The target is an archaeal DUF5678 domain-containing protein: MVEQMPMNNEEVKESQDDIKNDQWLKENYIDLITDYPNQWIAVLQQKVIATSISKGQVEKEAKEIAGEKQFSLYFIEPSDIMP

The starting binder is a nanobody, numbered sequentially along its chain: DVQLVESGGGLVQPGGSLRLSCAASGDVSSIKIEGWYRQAPGKQRELVATISSAGKIIYADSVKGRFTISRDNAKNTVYLQMNSLRPEDTAVYYCNALVRDDNDDIFDYWGQGTLVTVSS

Predicted complex (target, then binder):
């Protein structure tokens, strides 16, 4: 069995889910800045599963849902990045 | 497997109210999130409101203060109370359940959709 490498700070795996989440974010960014302005969101398999103004809270809630699965965290800042 | 059956859609005037129901059956104990998405013609499906098994609720900002999601665990049913409806709420509303099984695999299940039309 291949263990998940505890690689030191590098994004070790190009997860299909991470790539798909990033693409999904780009495609939906206008809706996301409308619905979750100035919040952290957790995204699992292209779905928002948790939101909070606190990164720690959103991570906690997302881990409760995702179990061992990885999820992506994004901060939604309407004025920072415009598509 | 999880099966979801929506009901409660229809035609309503602006300012009116509707209540959608989503009854879940099958392996309901594995559901981690369920709730509602909607899709208007020419738009992508968007999250409306969800409720997690721990009771955490997400609303799209466009519906906050007007829509309320709730859950009856005894009936395995999730409700969406929609008040102060606007023409822009017109869409097909889909119930969704996100399931995490014993192998930590994640699955989506969708209902058939129920049409809500808000028209004067």
């Amino acid at each position: 069995m291949v263990e998940q490498m505890p690689m030191n700070n590098e994004e070790v795996k190009e997860s299909q889910d991470d790539i798909k989440n990033d693409q999904w974010l780009k495609e939906n960014y206008i809706d996301l800045i409308t619905d979750y302005p100035n919040q952290w969101i957790a995204v699992l398999q292209q779905k928002v599963i948790a939101t909070s103004i606190s990164k720690g809270q959103v991570e906690k809630e997302a881990k409760e849902i995702a179990g061992e699965k990885q999820f992506s965290l994004y901060f939604i800042e309407p004025s920072d990045i415009m598509p | 497997d999880v099966q979801l059956v929506e009901s409660g859609g229809g035609l309503v005037q602006p300012g009116g109210s509707l209540r959608l129901s989503c009854a879940a059956s099958g392996d309901v104990s594995s559901i981690k999130i369920e709730g509602w998405y909607r899709q208007a013609p020419g738009k992508q499906r968007e999250l409306v409101a969800t409720i997690s098994s721990a009771g955490k609720i997400i609303y799209a900002d466009s519906v906050k203060g007007r829509f309320t999601i709730s859950r009856d665990n005894a009936k395995n049913t999730v409700y969406l109370q929609m008040n102060s409806l606007r023409p822009e709420d017109t869409a097909v509303y889909y119930c969704n359940a996100l399931v995490r099984d014993d192998n930590d695999d994640i699955f989506d299940y969708w209902g058939q959709g129920t049409l809500v039309t808000v028209s004067s």

All structures, and all gains, losses and neutral effects described here, are computed estimates rather than measurements.

## Mutant 1: R100P

Arg100, in the binder's CDR3, hydrogen-bonds to the backbone of target Ile65 and rests against Ala66 and Gly67, where a helix ends. In terms of binding the target, R100P presumably makes the binder inferior to the parent sequence, here the starting design. No reliable complex emerges. Proline cannot donate a hydrogen bond and may also distort the loop.

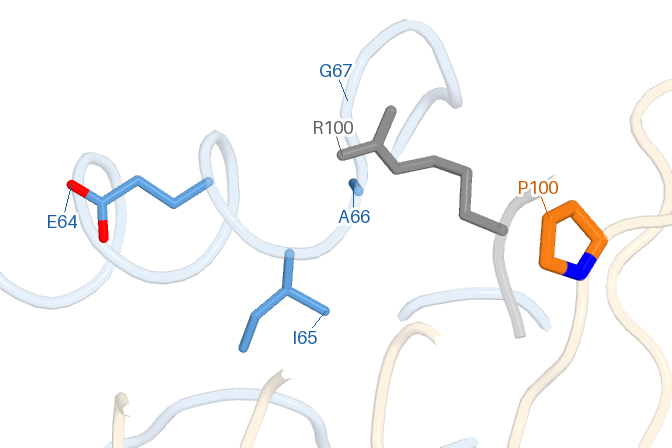
R100P beside target Glu64 to Gly67, with the old side chain gray, the new one orange and target residues blue. Here and below, any dashes link polar atoms that lie close in one sampled model; the description keeps to bonds found in a majority of the models.

## Mutant 2: R100L and D108N

R100L alters the same arginine, while D108N neutralizes a CDR3 aspartate that forms a salt bridge with target Lys47. With these mutations, the binder's predicted hold loosens. Its placement becomes uncertain, and either the missing hydrogen-bond donor or the missing charge could be responsible.

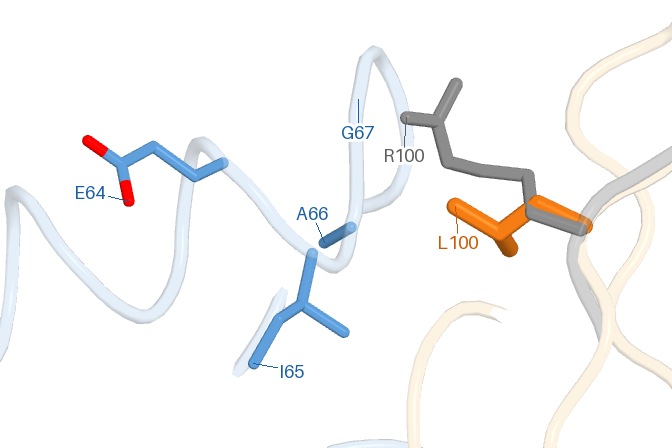
R100L, overlaid on the parent's pose, near target Glu64 to Gly67.

## Mutant 3: Y59W

Tyr59 in CDR2 only grazes target Tyr36. The Y59W mutant's predicted grip is much tighter than before, and it becomes the parent sequence.

Tryptophan also just grazes Tyr36, so direct contact does not explain the gain. Nearby, binder Ile58 gains contact with target Val48 and binder Asp61 with target Thr34, while binder Tyr37 and Leu98 draw away from target Lys47. The larger ring may subtly reseat the binder.

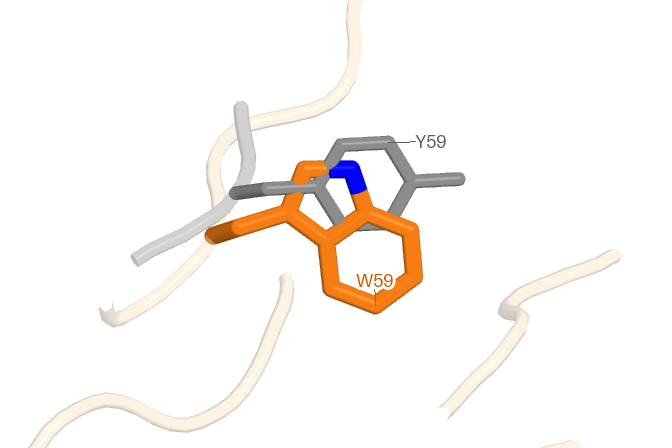
Y59W, with no target residue close enough to be drawn.

## Mutant 4: K32F, D104E and D108L

Lys32 in CDR1 brushes target Ile65, Asp104 in CDR3 hydrogen-bonds to the backbone of target Glu68, and Asp108 pairs with target Lys47. Predicted affinity after K32F, D104E and D108L stands far below that of the parent sequence. No dependable pose results. Leucine's inability to form the salt bridge is a plausible cause, though not an isolated one.

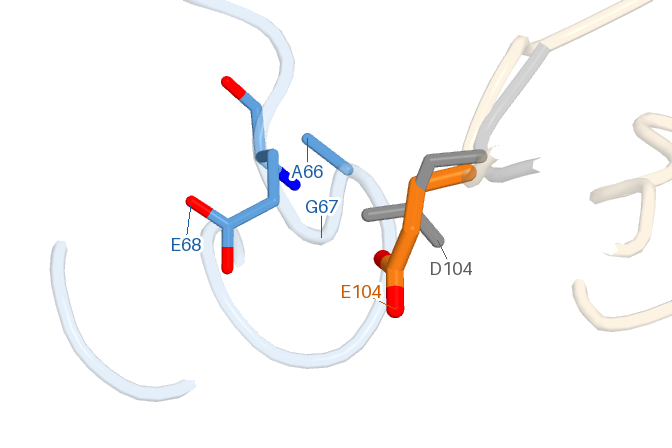
D104E, overlaid on the parent's pose, near target Ala66, Gly67 and Glu68.

## Mutant 5: I58E, W59H and R100Q

Ile58 in CDR2 lies on a largely nonpolar target patch of Tyr36, Val48, Ile49 and Ala50. Trp59 skims Tyr36, and Arg100 now hydrogen-bonds to the backbones of target Glu64 and Ile65. With I58E, W59H and R100Q, the computed strength of binding shrinks sharply. The complex is poorly defined. Burying glutamate on that patch should be costly, but all three mutations may contribute.

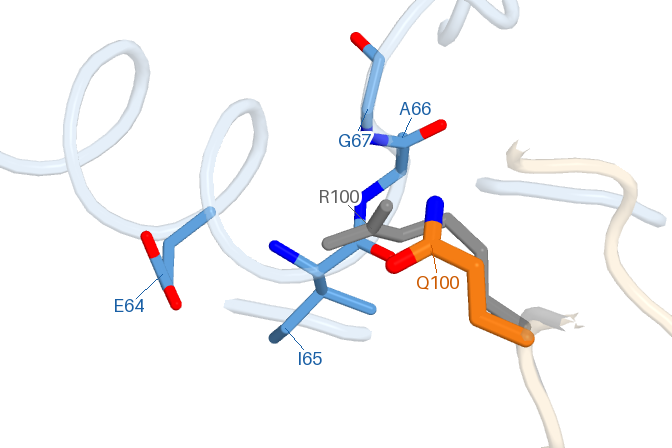
R100Q, overlaid on the parent's pose, near target Glu64 to Gly67.

## Mutant 6: D104N

Binder Asp104 touches target Glu68 and bonds to its backbone, despite their like charges. When D104N is introduced, predicted binding is left essentially unchanged, and the parent sequence is retained. Asparagine still touches and hydrogen-bonds to Glu68, suggesting that the negative charge here matters little.

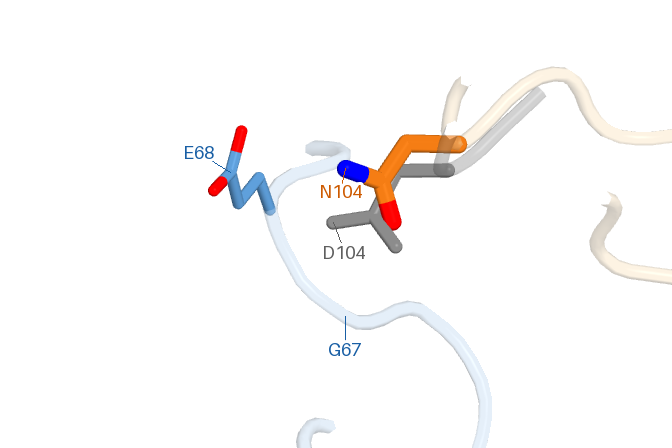
D104N beside target Gly67 and Glu68.

## Mutant 7: D108N

Binder Asp108 lies against Lys47 on a target strand, their charges paired. D108N alone presumably makes the binder far inferior to the parent sequence. No convincing pose remains. Since asparagine is nearly the same size as aspartate, the charge appears to be what counts.

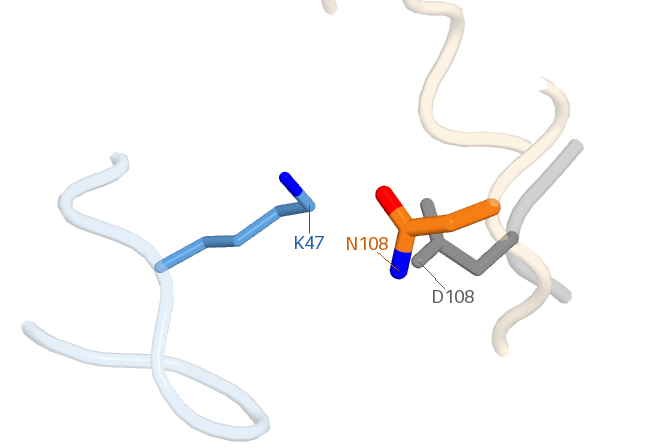
D108N beside target Lys47.

## Mutant 8: D108R

Here the same partner of target Lys47 takes a positive charge. With D108R, the modelled hold loosens greatly. The binder has no well-defined position, consistent with a lost salt bridge and possible repulsion between arginine and lysine.

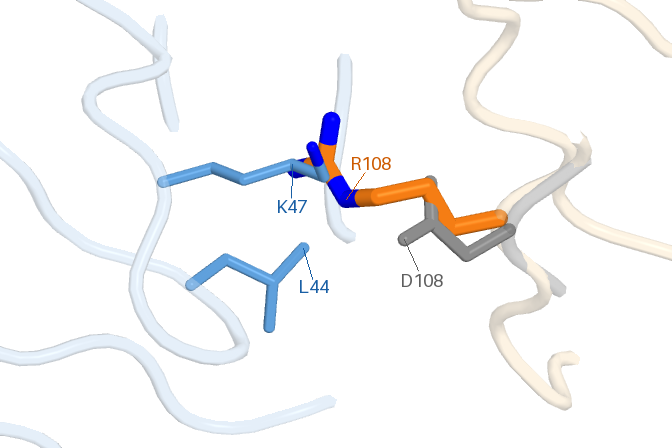
D108R, overlaid on the parent's pose, near target Leu44 and Lys47.

## Mutant 9: I33L, D104N and D105E

Ile33 in CDR1 contacts target Ile49 and Ile65. In CDR3, Asp104 meets target Glu68 and Asp105 forms a salt bridge with target Lys69. The triple mutant's predicted grip is tighter than before, and all three mutations enter the parent sequence.

Leu33 stays on Ile49, while binder Lys32 settles against Ile65. Asn104 hydrogen-bonds to Glu68, and Glu105 keeps the salt bridge despite approaching target Glu10. D104N was neutral alone, so the gain may come from the other two mutations or from the combination.

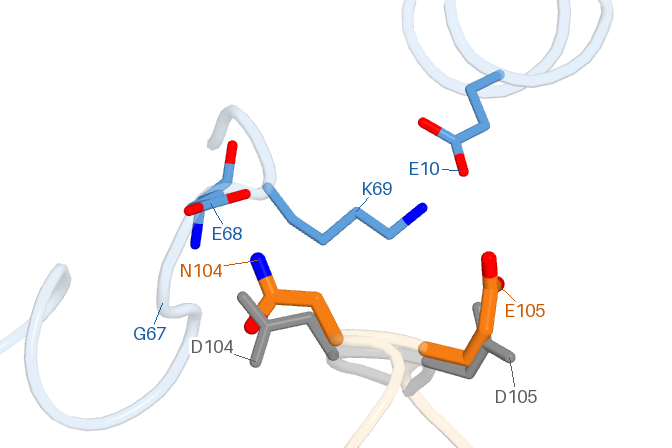
D104N and D105E with target Glu10, Gly67, Glu68 and Lys69.

## Mutant 10: K56G, I58T and W59Y

In CDR2, Lys56 forms a salt bridge with target Glu61, Ile58 covers the nonpolar patch, and Trp59 skims target Tyr36. Computed affinity after K56G, I58T and W59Y stands below that of the parent sequence.

Glycine gives up the salt bridge, threonine leaves the patch to hydrogen-bond with target Thr51, and tyrosine makes only glancing contact. Binder Asp61 also loses its backbone hydrogen bond to target Asp35. The new polar bonds apparently cannot repay these losses.

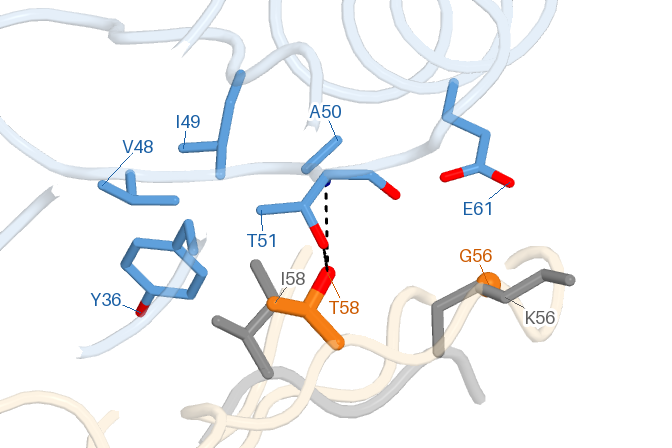
I58T and K56G with target Tyr36, Val48 to Thr51, and Glu61.

## Mutant 11: K32P, L33A and A54V

Binder Lys32 and Leu33 rest on target Ile65 and Ile49, respectively, while Ala54 in CDR2 scarcely reaches target Glu64. With K32P, L33A and A54V, the predicted strength of binding shrinks markedly. No trustworthy pose emerges. Alanine probably leaves Ile49 less covered and proline may reshape CDR1, but a role for valine cannot be excluded.

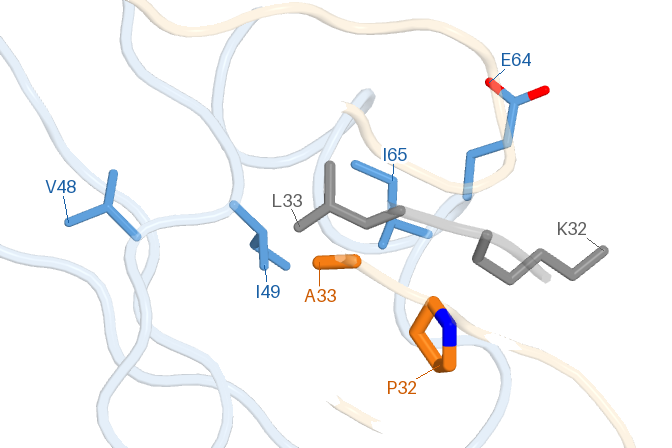
L33A and K32P near target Val48, Ile49, Glu64 and Ile65.

## Mutant 12: K32R and I58T

Binder Lys32 leans on target Ile65, and Ile58 occupies the patch around target Ile49. When K32R and I58T are introduced, predicted binding is greatly weakened.

Arginine preserves the Ile65 contact, whereas threonine again abandons the patch for Thr51, and binder Asp61 again loses its hydrogen bond to target Asp35. The smaller, more polar residue at position 58 is the likelier cause.

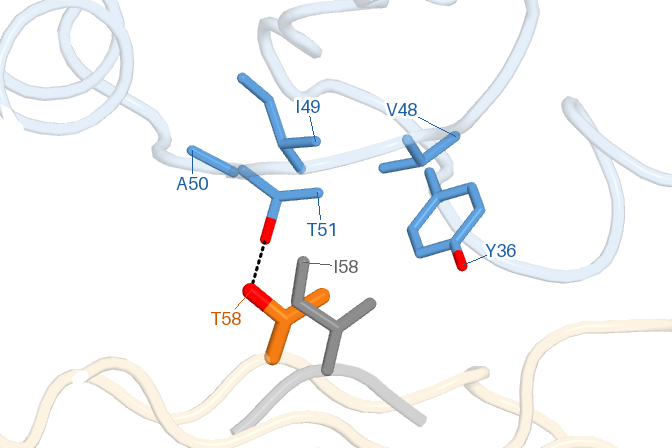
I58T with target Tyr36 and Val48 to Thr51.

## Mutant 13: R100F and E105N

Binder Arg100 bonds to the backbone at the target's helix end, and Glu105 pairs with target Lys69. As a pair, R100F and E105N presumably leave the binder far inferior to the parent sequence in binding the target.

Phenylalanine touches target Ala66 without hydrogen bonding, and Asn105 finds no lasting partner. Binder Asn104 gains a backbone hydrogen bond to Lys69, seemingly too little to compensate.

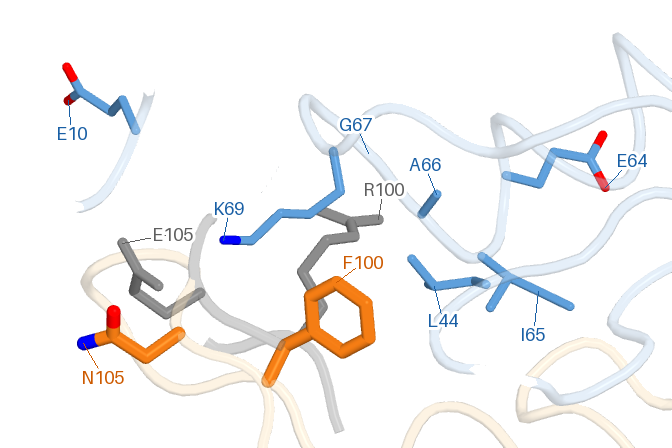
R100F and E105N near target Glu10, Glu64 to Gly67, and Lys69.

## Mutant 14: I106Q

Ile106 in CDR3 nestles against target Leu44, Gln45 and Lys69. With I106Q, the predicted hold loosens considerably. The binder cannot be placed with confidence. A flexible amide is probably a poor match for leucine and the hydrocarbon portions of the other two side chains.

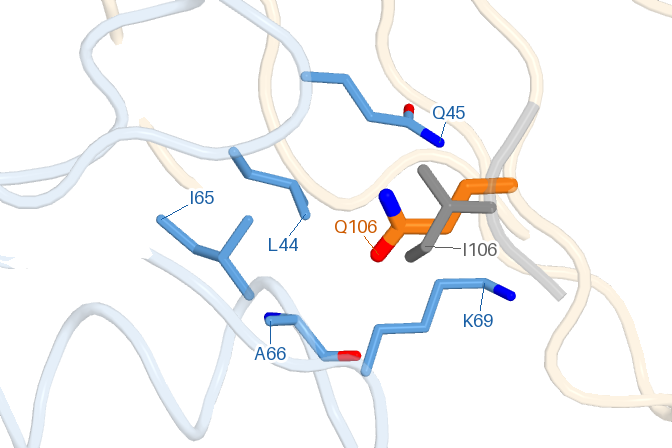
I106Q near target Leu44, Gln45 and Lys69.

## Mutant 15: I58L and D108E

I58L changes the branching of the binder residue on the nonpolar patch, and D108E lengthens the partner of target Lys47. This mutant's modelled grip is looser than before.

Glutamate keeps the salt bridge, and leucine retains most of the patch but trades Tyr36 for Thr51. Binder Gln44 also loses a hydrogen bond to target Asn28. Shape seems to matter even when chemistry is conserved, though either mutation could be responsible.

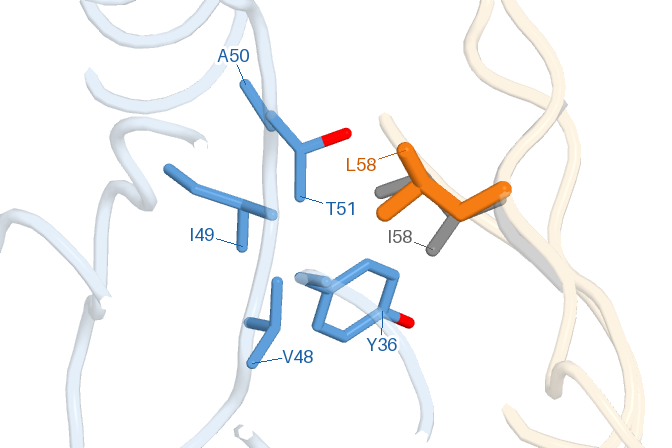
I58L with target Tyr36 and Val48 to Thr51.

## Mutant 16: K32R and N96D

Binder Lys32 lies on target Ile65, while Asn96 in CDR3 now hardly reaches target Lys47. Predicted affinity after K32R and N96D stands above that of the parent sequence, and both mutations are carried forward.

Arg32 maintains the Ile65 contact, and Asp96 joins Asp108 in forming a salt bridge with Lys47. This added charge pairing is the likeliest explanation, although N96D is not tested alone.

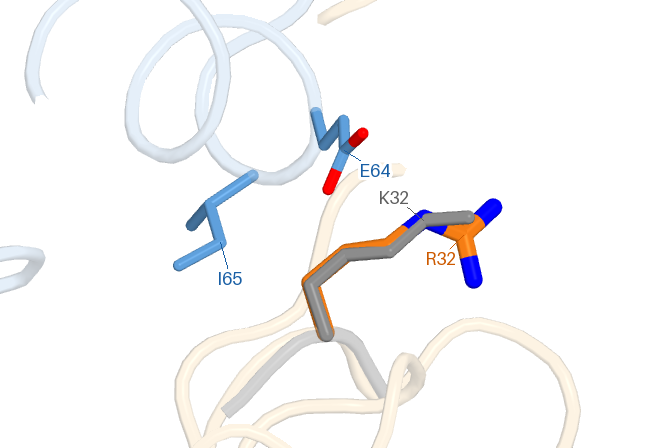
K32R beside target Glu64 and Ile65.

## Mutant 17: I58S and N104W

Binder Ile58 covers the nonpolar patch, and Asn104 rests against target Glu68. With I58S and N104W, the expected strength of binding shrinks steeply. No credible pose is found. Serine is probably too small and polar for the patch, and tryptophan may crowd the target loop.

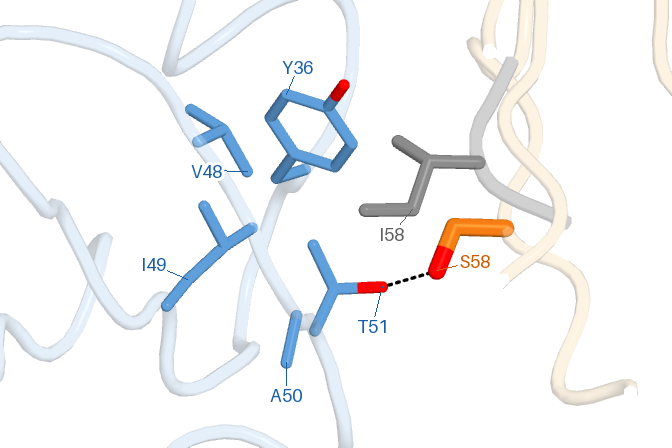
I58S near target Tyr36 and Val48 to Thr51.

## Mutant 18: L33I and I106T

Binder Leu33 now touches target Ile49 and Ile65, and Ile106 contacts target Leu44, Gln45 and Lys69. When L33I and I106T are introduced, predicted binding is weakened.

Ile33 keeps the same partners. Thr106 stays against Lys69 and hydrogen-bonds to Gln45 but loses Leu44, which suggests, as I106Q did, that nonpolar contact matters here.

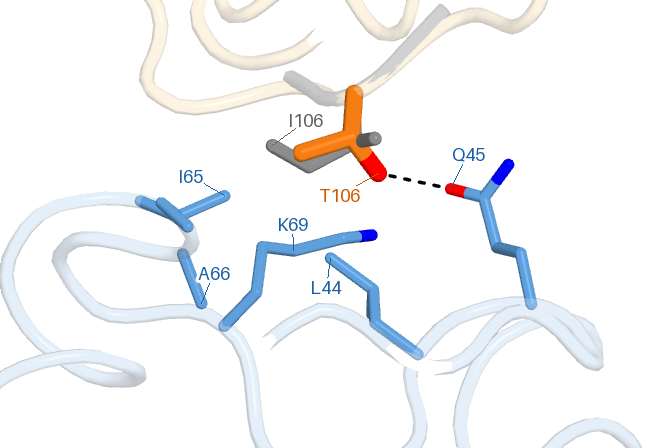
I106T near target Leu44, Gln45 and Lys69.

## What the target asks of a binder

The best design is mutant 16, predicted to bind far better than the starting nanobody. It carries K32R, I33L, Y59W, N96D, D104N and D105E.

Its sequence is: DVQLVESGGGLVQPGGSLRLSCAASGDVSSIRLEGWYRQAPGKQRELVATISSAGKIIWADSVKGRFTISRDNAKNTVYLQMNSLRPEDTAVYYCDALVRDDNNEIFDYWGQGTLVTVSS

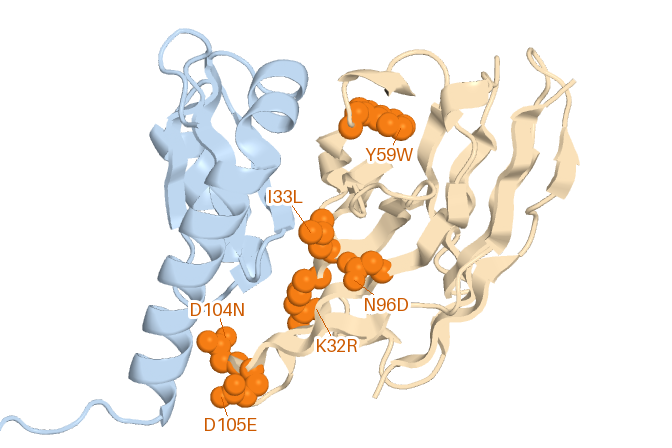
The final complex, target pale blue and binder pale orange, with side chains that differ from the start as orange spheres.

The predictions favor negative charge facing target Lys47, supplied by binder Asp108 and probably reinforced by Asp96. They favor nonpolar side chains alongside: Ile106 against target Leu44, Ile58 on the patch from Tyr36 and Val48 to Ala50, and Leu33 against Ile49 and Ile65. Trp59 gives a large predicted gain that its own contacts do not explain.

The preferred design also keeps Arg100 bonded to the target's helix end, Glu105 paired with target Lys69, and Lys56 with target Glu61. Position 104 accepts aspartate or asparagine.

The clearest changes to avoid are neutralizing or reversing the charge at 108, a polar residue at 106, and proline at 100. Polar residues at 58 and the other replacements of Arg100 also fare poorly in the predictions, although they are seen only alongside other mutations.